# Side-chain substitutions in a minibinder against a Pyramidobacter RCK domain

The starting design was a helical minibinder of 75 residues, and the model could not place it reliably on its target, an RCK N-terminal domain-containing protein from Pyramidobacter. All structures and outcomes here were computed, so every statement about binding is a prediction drawn from a modeled interface.

Target sequence, possibly one domain of the protein: MTEIFVNIPQGHTLICGWNSHALKVLRELEASGQPVVVVARRRPEELKNSAVPVVEGDISDDETLKRAGVETATAAIILAENVGSLPADTVDARSILTALAVESLHPEIYSVLEIINPENERHAHNANVDNVVYCNRLIANYIALCASQRGISDFANDLFSHSDDRSSLNTMDLDPKWQGRSIGEIFAAVRAQGDLPLGVMRRDDNDSRQVWRHEINPAAGTKAELPMKVIYISCEKPGQNNGER

Starting binder sequence: MKKKKEKLVEEVFEIIKKASEALKEKNKEEALEVFKDLNDLKEKNKDFEEPLEILKKLIKLAKKLIKIYEKKEKK

Backbone model:
């Protein structure tokens, strides 16, 4: 029997599962320079002529995940893969199981989990997944935003895109010298560098899970508690934008 | 009926929570408890094809966790 032979990079991002938006996720990761390995039940038709490594198999199976290099991967994205039109709760349970299988093989891996039914958020959180994406809630919020703010959709798409080598949403680690300083002072410094600060992320040193928590547009008088990251829109690179708008 | 399937899915989620806690705490005794709960639930629900497959995979995970934590106890 011929096993799938694939050249697996180290330090890559795993995409576990394939669904209708997986290709866009893959392209965004590629644009950000991340080497990617896909794990799917069958090679996706969209990847038929692609050089992207694909490991075929059950995404929750230890042997399949090991063939995909889970033990040396930097991150895993677990997509909601619906086989046979299963109920959303069953798909979500399978996704969370896959997250646990990945964590058991690589305890330090950074994981992102797609959840269809937002009622299952607590279950994903209890499974100690680093980030959870609620596709239906996010889409609903976005549609409402686009209906209420004419023309905002292109702005929002550009803001979230890593393939845009211009202004994009990023994070930066806050220099320890800012400990105890006000957010207003920090944001002024970030803005002076040419970047547009939007918020902060904090990690509670007393939280054994070391989960990052965010605050959008925090009050200027709020004091910085490190470790902390600044969420910002990056300045466009010189010579890549022909116009200021 | 549909109500019975919904209850089973909630029980699966609860055991997933326990498995995650066992994994985080690196605790053999919790992993053994998860294994026992999973086998009990599997036995009660043999008639549900897709949930049964999820339960079988969770049992395999629990067995793996037990083995990992036995090795850590021995150095």
């Amino acid at each position: 029997m011929t096993e799938i032979f694939v050249n697996i990079p180290q330090g890559h991002t795993l995409i576990c599962g394939w669904n209708s938006h997986a290709l866009k996720v893959l392209r965004e990761l590629e644009a950000s320079g991340q080497p990617v390995v896909v794990v799917a039940r069958r090679r996706p038709e969209e990847l038929k002529n692609s050089a992207v490594p694909v490991v075929e198999g059950d995404i929750s199976d230890d042997e399949t995940l090991k063939r995909a290099g889970v033990e040396t991967a930097t991150a895993a994205i677990i997509l909601a893969e619906n086989v046979g039109s299963l109920p959303a709760d069953t798909v979500d349970a399978r996704s969370i199981l896959t997250a646990l299988a990945v964590e058991s093989l690589h305890p330090e891996i950074y994981s992102v989990l797609e959840i269809i039914n937002p009622e299952n958020e607590r279950h994903a959180h209890n499974a100690n997944v680093d980030n959870v994406v609620y596709c239906n809630r996010l889409i609903a919020n976005y549609i409402a935003l686009c209906a209420s703010q004419r023309g905002i959709s292109d702005f929002a798409n550009d803001l979230f895109s890593h393939s845009d080598d211009r202004s994009s949403l990023n994070t930066m680690d806050l220099d320890p010298k800012w400990q105890g300083r006000s957010i207003g002072e920090i944001f002024a410094a970030v803005r002076a560098q040419g970047d547009l600060p939007l918020g902060v992320m904090r990690r509670d040193d007393n939280d054994s899970r070391q989960v990052w928590r965010h605050e959008i547009n925090p009050a200027a008088g709020t004091k910085a508690e490190l470790p902390m990251k600044v969420i910002y829109i990056s300045c466009e690179k010189p010579g890549q934008n022909n116009g200021e708008r | 009926m549909k109500k019975k399937k919904e209850k089973l899915v909630e029980e699966v989620f609860e055991i997933i929570k326990k498995a995650s806690e066992a994994l985080k705490e690196k605790n053999k005794e919790e992993a053994l408890e998860v294994f026992k709960d999973l086998n009990d639930l599997k036995e009660k629900n043999k008639d549900f094809e897709e949930p049964l497959e999820i339960l079988k995979k969770l049992i395999k995970l629990a067995k793996k966790l037990i083995k990992i934590y036995e090795k850590k106890e021995k150095k």

Each mutant was compared with the template, the best design up to that point. Substitutions always refer to the binder.

## Lys17Asp

Lys17Asp raised predicted affinity and became the template. The binder now took up a defined position, with Asp17, in its first helix, lying against target His123 and hydrogen bonding to that residue and Asn126. A short carboxylate accepts hydrogen bonds and probably suited this polar patch better than a long, positive lysine.

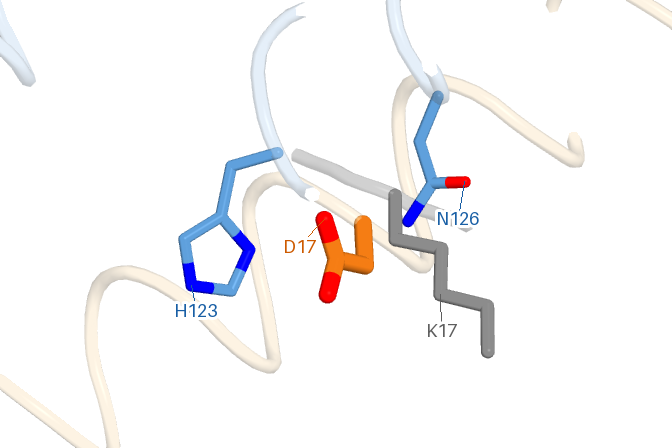
Lys17Asp beside target His123 and Asn126, with the old side chain in gray, the new one in orange and target residues in blue. Only one of the repeated predictions is pictured each time, with dashes for its possible hydrogen bonds; the text goes by what most predictions agree on, which may be fewer bonds.

## Phe35Tyr

Phe35Tyr was predicted to be neutral and was not kept. Neither ring, in the second helix, made lasting contact with the target, so the added hydroxyl had no partner there.

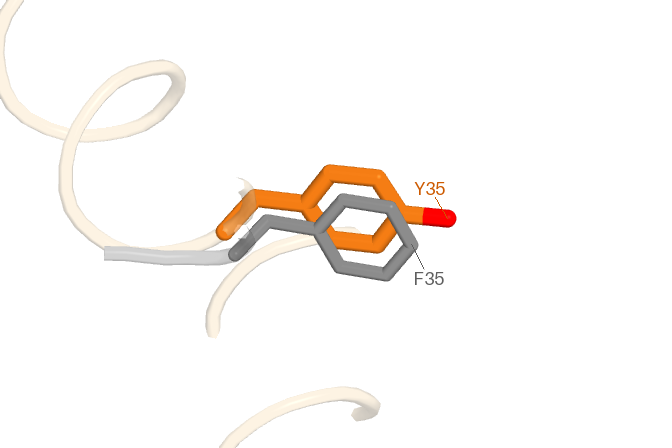
Phe35Tyr, with no target residue near enough to draw.

## Leu23Arg

Leu23Arg scored below the template and was discarded. Leucine, in the first helix, had rested against target Glu103 and Ser104. Arginine formed a salt bridge with Glu103 and a hydrogen bond to the backbone of target Ala127, but left Ser104. The new polar bonds apparently did not repay the loss of a compact nonpolar fit.

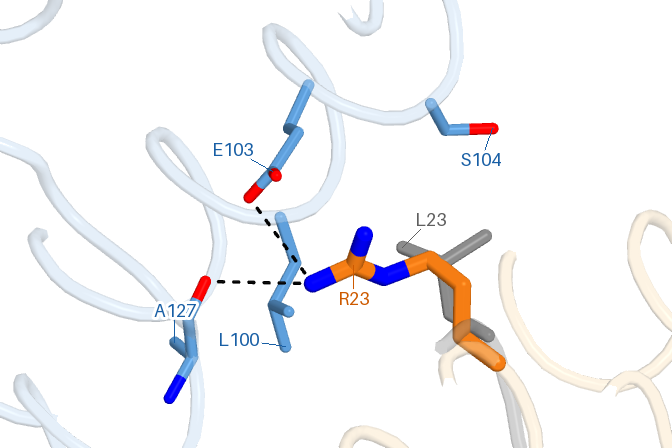
Leu23Arg with target Leu100, Glu103, Ser104 and Ala127.

## Glu53Lys

Predicted affinity was lower with Glu53Lys, and the template stood. This loop position had no persistent target partner with either charge, so the contacts did not explain the decline.

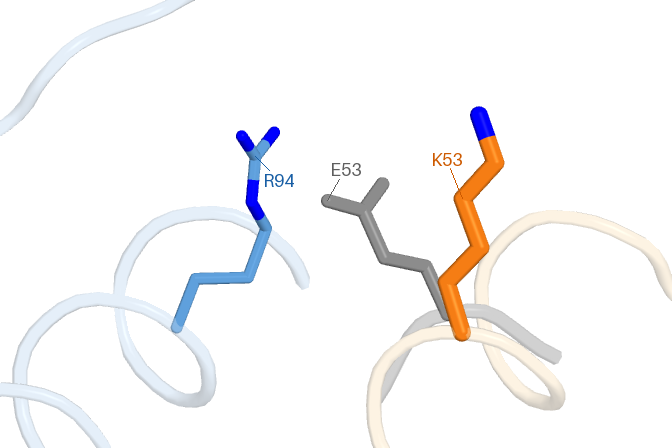
Glu53Lys near target Arg94.

## Asp17Asn + Glu53Tyr

Asp17Asn + Glu53Tyr was predicted to be deleterious and was set aside. Asn17 kept the hydrogen bonds to target His123 and Asn126 but no longer nestled against the histidine. Tyr53 hydrogen bonded to target Asp58 and leaned on Arg94. Nearby, binder Glu50 gained a salt bridge to target Arg94, while binder Ile54 left target Thr90. The decline could not be assigned to either substitution.

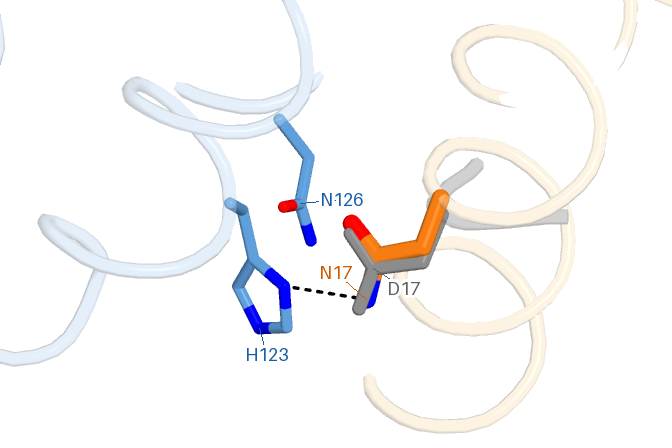
Asp17Asn with target His123 and Asn126.

## Ile16Met + Leu58Asp

Ile16Met + Leu58Asp scored far below the template and was rejected. The complex could no longer be modeled reliably. Ile16 had touched target Ala93, and Leu58, in the third helix, had covered target Leu97. Placing a carboxylate against that leucine was a plausible cause, although the substitutions were not separated.

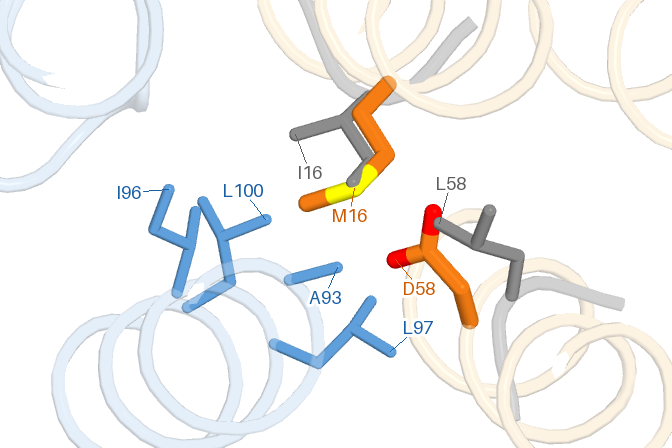
Ile16Met + Leu58Asp with target Ala93, Ile96, Leu97 and Leu100.

## Lys57Gln

Lys57Gln left predicted affinity essentially unchanged and was not adopted. Glutamine preserved this third-helix position's contact with target Leu97 but gave up a salt bridge to target Asp58 and a hydrogen bond to Ser60. It also removed a positive charge beside target Arg94, so loss and relief may have canceled.

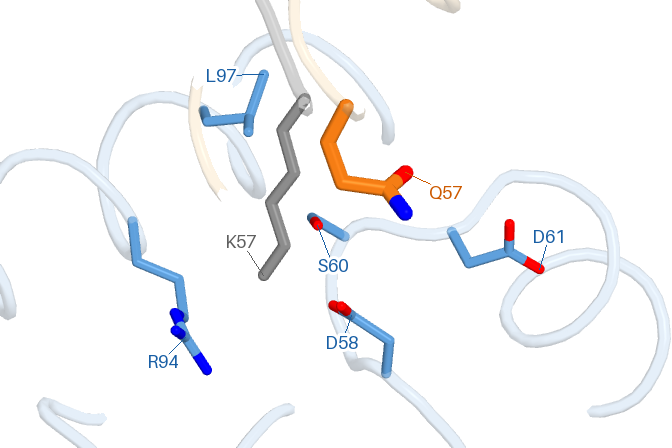
Lys57Gln with target Asp58, Ser60, Asp61, Arg94 and Leu97.

## Asp17Ser + Glu50Asp

Predicted affinity was much lower for Asp17Ser + Glu50Asp, which was dropped. No dependable placement survived. Glu50, in the loop, had only grazed target Thr90, whereas Asp17 had bonded to target His123 and Asn126. A serine too short to bridge those partners was the likelier explanation.

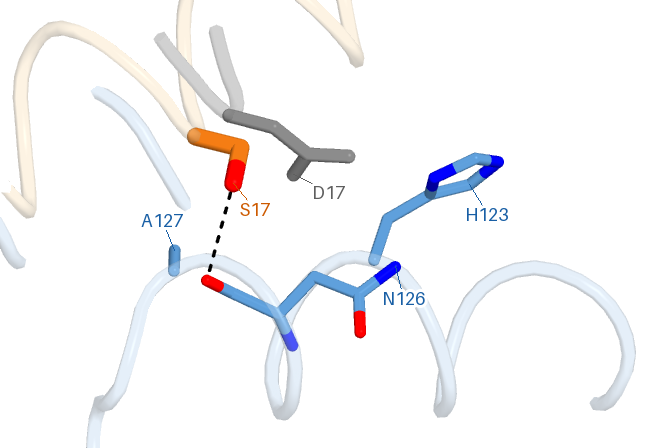
Asp17Ser with target His123, Asn126 and Ala127.

## Ile16Met + Lys64Arg

Ile16Met + Lys64Arg scored level with the template, which was retained. Met16 reached beyond target Ala93 to Ile96 and Leu97. Arg64, in the third helix, preserved lysine's salt bridge to target Asp62 and hydrogen bond to Ser104, while its packing shifted from Asp62 to Leu105. Binder Ile54 lost target Thr90. Since methionine was tolerated here, Leu58Asp became the stronger suspect in the earlier pair.

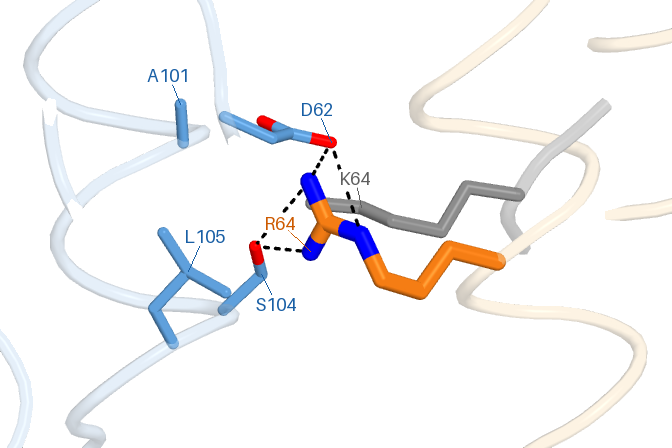
Lys64Arg with target Asp62, Ala101, Ser104 and Leu105.

## Phe13Gln + Leu23Asn

Phe13Gln + Leu23Asn was predicted to be strongly deleterious and went no further. The binder's position became uncertain. Phe13, in the first helix, had lain among target Asp89, Asp92, Ala93, Asn120 and His123, and Leu23 against target Glu103 and Ser104. Polar amides probably filled these surfaces poorly, though either substitution could have dominated.

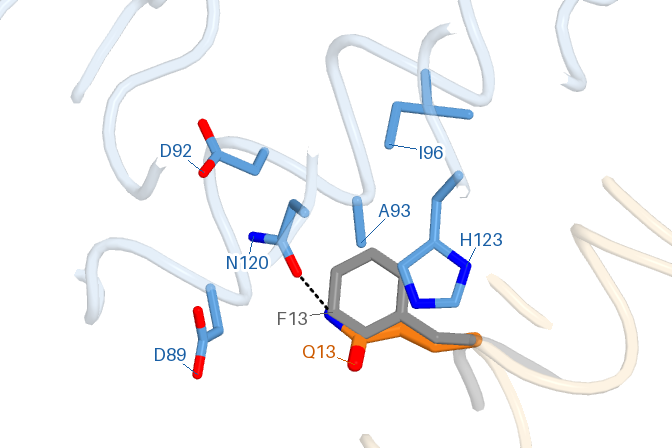
Phe13Gln with target Asp89, Asp92, Ala93, Ile96, Asn120 and His123.

## Ile16Leu + Ser20Ala

Ile16Leu + Ser20Ala scored above the template and replaced it. Leu16 extended the contact with target Ala93 to Ile96 and Leu97. Ser20 had pressed against target Asn126, whereas Ala20 only brushed Leu100, Asn126 and Ala127. Binder Leu23 gained target Leu100, Ile54 lost target Thr90, and Lys57 no longer sat close to target Arg94.

Both new residues favor helices and may have seated the first helix better. Wider contact alone was an incomplete explanation, since Met16 had reached the same residues in a neutral mutant.

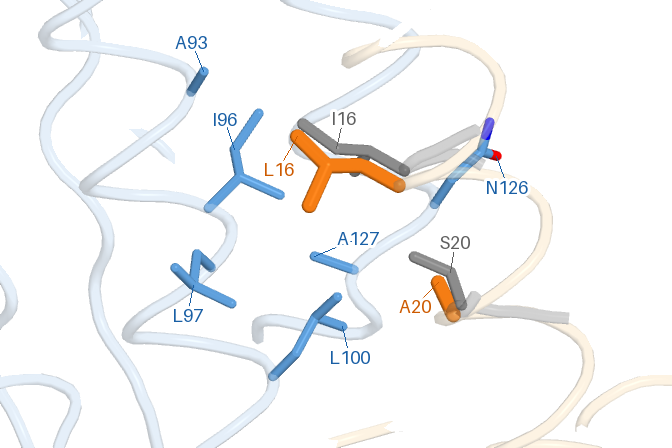
Ile16Leu + Ser20Ala with target Ala93, Ile96, Leu97, Leu100, Asn126 and Ala127.

## Glu50Asp

Glu50Asp alone was predicted to be beneficial and was carried forward. Glutamate had by now been resting on target Leu86, which the shorter aspartate scarcely reached. The contacts offered no clear reason for the gain. The result did point to Asp17Ser as the harmful member of the earlier pair, although the template had since changed.

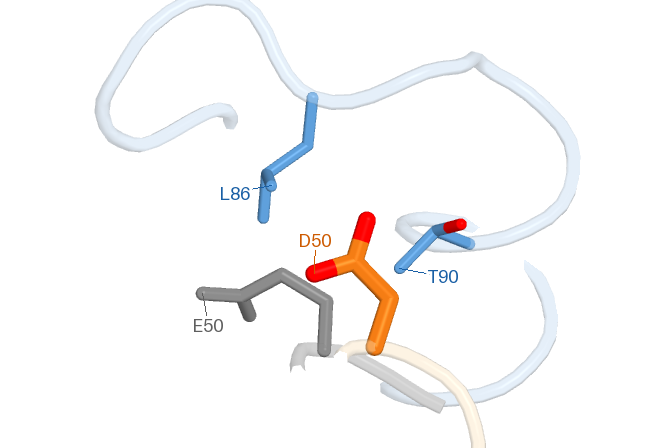
Glu50Asp with target Leu86 and Thr90.

## Lys57Asn + Lys64Arg

Predicted affinity was higher with Lys57Asn + Lys64Arg, the next template. Asn57 exchanged a salt bridge to target Asp58 and contact with Leu97 for hydrogen bonds to Asp58 and Ser60. Arg64 kept the bonds to target Asp62 and Ser104 and also lay along Asp62 and Leu105. In the binder loop, Pro51 gained target Leu86 and Leu52 gained Thr90, while binder Asp17 lost some packing against target Asn126. A closer fit of the third helix and loop may have helped, but neither substitution was tested alone.

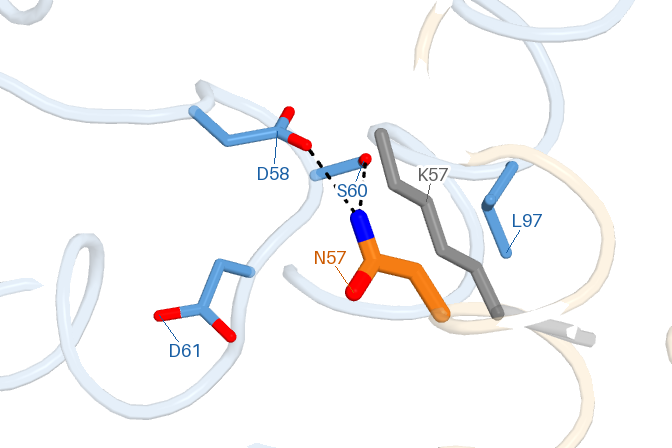
Lys57Asn with target Asp58, Ser60, Asp61 and Leu97.

## Leu16Lys + Leu23Met

Leu16Lys + Leu23Met fell far below the template in predicted affinity and was discarded. The model found no convincing arrangement of the complex. Leu16 had covered target Ala93, Ile96 and Leu97, and Leu23 had met target Leu100, Glu103 and Ser104. Burying lysine's charge in a nonpolar patch was probably costlier than the conservative methionine.

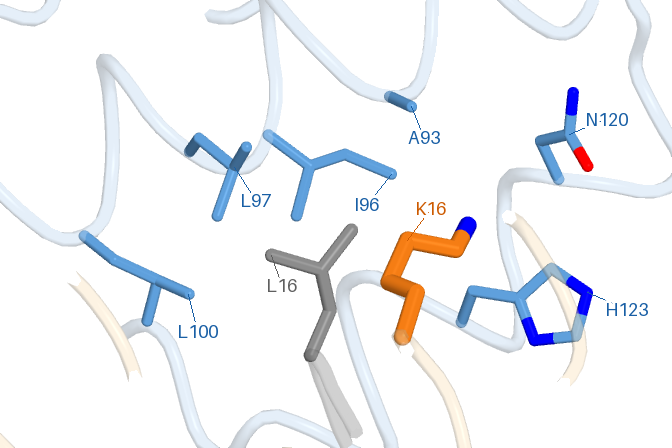
Leu16Lys with target Ala93, Ile96, Leu97, Leu100, Asn120 and His123.

## Leu23Arg + Leu52Ala

Leu23Arg + Leu52Ala was predicted to be deleterious, leaving the template in place. Arg23 formed a salt bridge to target Glu103 but abandoned Leu100 and Ser104. In the loop, Ala52 retained none of leucine's contacts with target Val83, Leu86, Thr90 and Arg94. Binder Pro51 and Ile54 also lost target Leu86 and Thr90, respectively. Either loss of packing could have contributed.

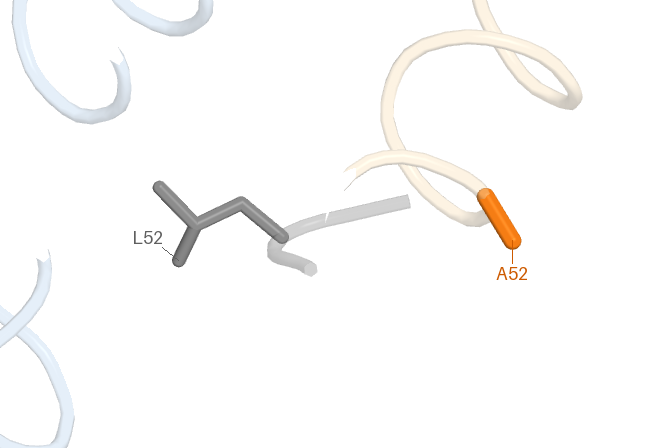
Leu52Ala, with the old binder laid onto the new pose and no target residue near enough to draw.

## Leu23Arg

On its own, Leu23Arg again scored below the template and was not kept. The salt bridge to target Glu103 and backbone hydrogen bond to Ala127 returned, at the expense of Leu100 and Ser104. This substitution thus lowered predicted affinity without Leu52Ala, leaving the cost of the alanine unresolved.

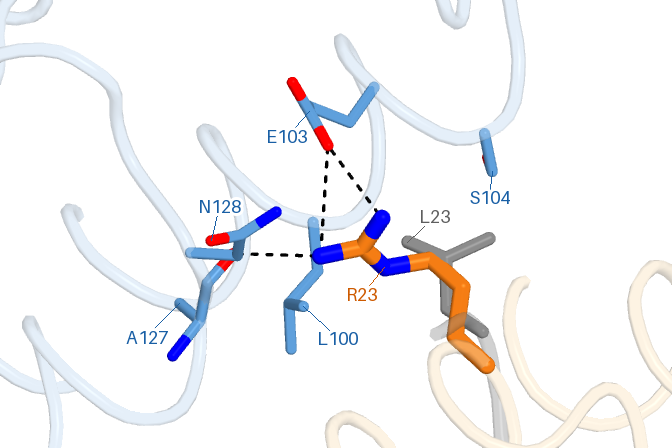
Leu23Arg with target Leu100, Glu103, Ser104, Ala127 and Asn128.

## Glu21Gln

Glu21Gln made no appreciable difference to predicted affinity and was not retained. Although position 21 lay in the first helix, neither side chain engaged the target consistently.

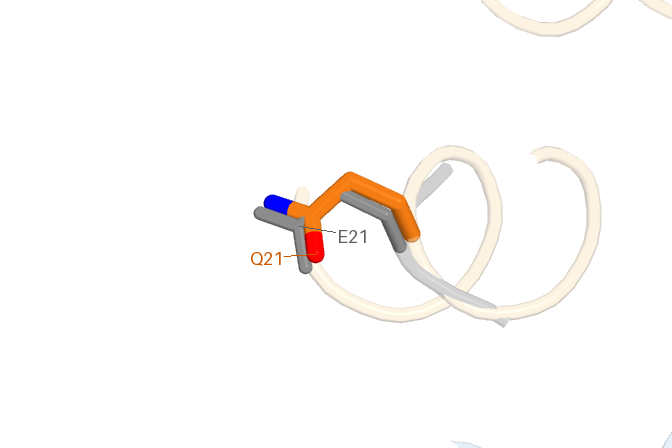
Glu21Gln, with no target residue within drawing range.

## Leu58Val

Predicted affinity was far lower with Leu58Val, which was rejected. Valine still touched target Leu97, and binder Leu16 gained target Leu100. However, binder Pro51 lost target Leu86 and Thr90, and Leu52 also lost Leu86. The shorter, beta-branched valine may have altered the seating of the third helix and displaced the preceding loop.

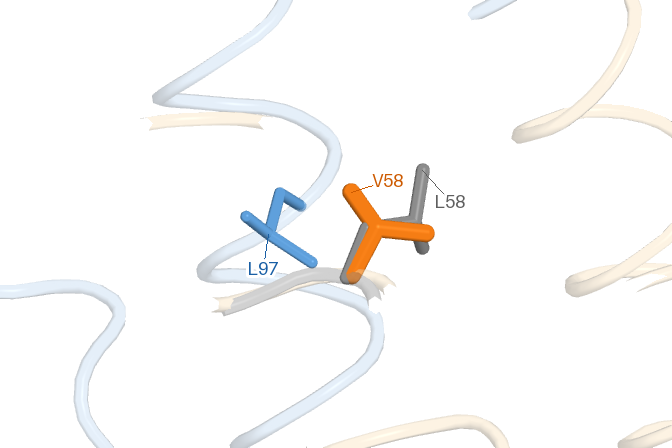
Leu58Val with target Leu97.

## The resulting design

The best design carried Ile16Leu + Lys17Asp + Ser20Ala + Glu50Asp + Lys57Asn + Lys64Arg. It scored far above the start, and its interface was predicted with confidence.

Final binder sequence: MKKKKEKLVEEVFEILDKAAEALKEKNKEEALEVFKDLNDLKEKNKDFEDPLEILKNLIKLAKRLIKIYEKKEKK

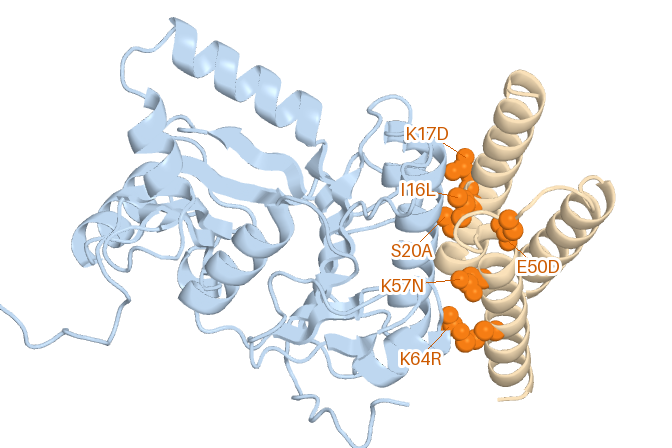
The final complex, with the target in pale blue, the binder in pale orange and side chains that differ from the start as orange spheres.

## What this target wants from a binder

The predictions favored nonpolar coverage of the target helix bearing Ala93, Ile96, Leu97 and Leu100. Binder leucines at 16, 23, 58 and 61 supplied it, with a small alanine at 20 alongside. Binder Phe13 spread from that helix to target Asn120 and His123, and loop residue Leu52 covered target Val83, Leu86 and Thr90. Positions 13, 52 and 61 were never varied alone, so their side-chain preferences were less certain.

Around this core, the models favored matched polar groups: binder Asp17 for target His123 and Asn126, Asn57 for target Asp58 and Ser60, and a positive residue at 64 for target Asp62 and Ser104. In the loop they preferred aspartate at 50 and glutamate over lysine at 53.

The predictions argued against charge at binder positions 16, 23 and 58, even where it bought a salt bridge, against serine at 17, and against shortening Leu58 to valine. Conservative substitutions at 21 and 35, away from the interface, offered no predicted gain.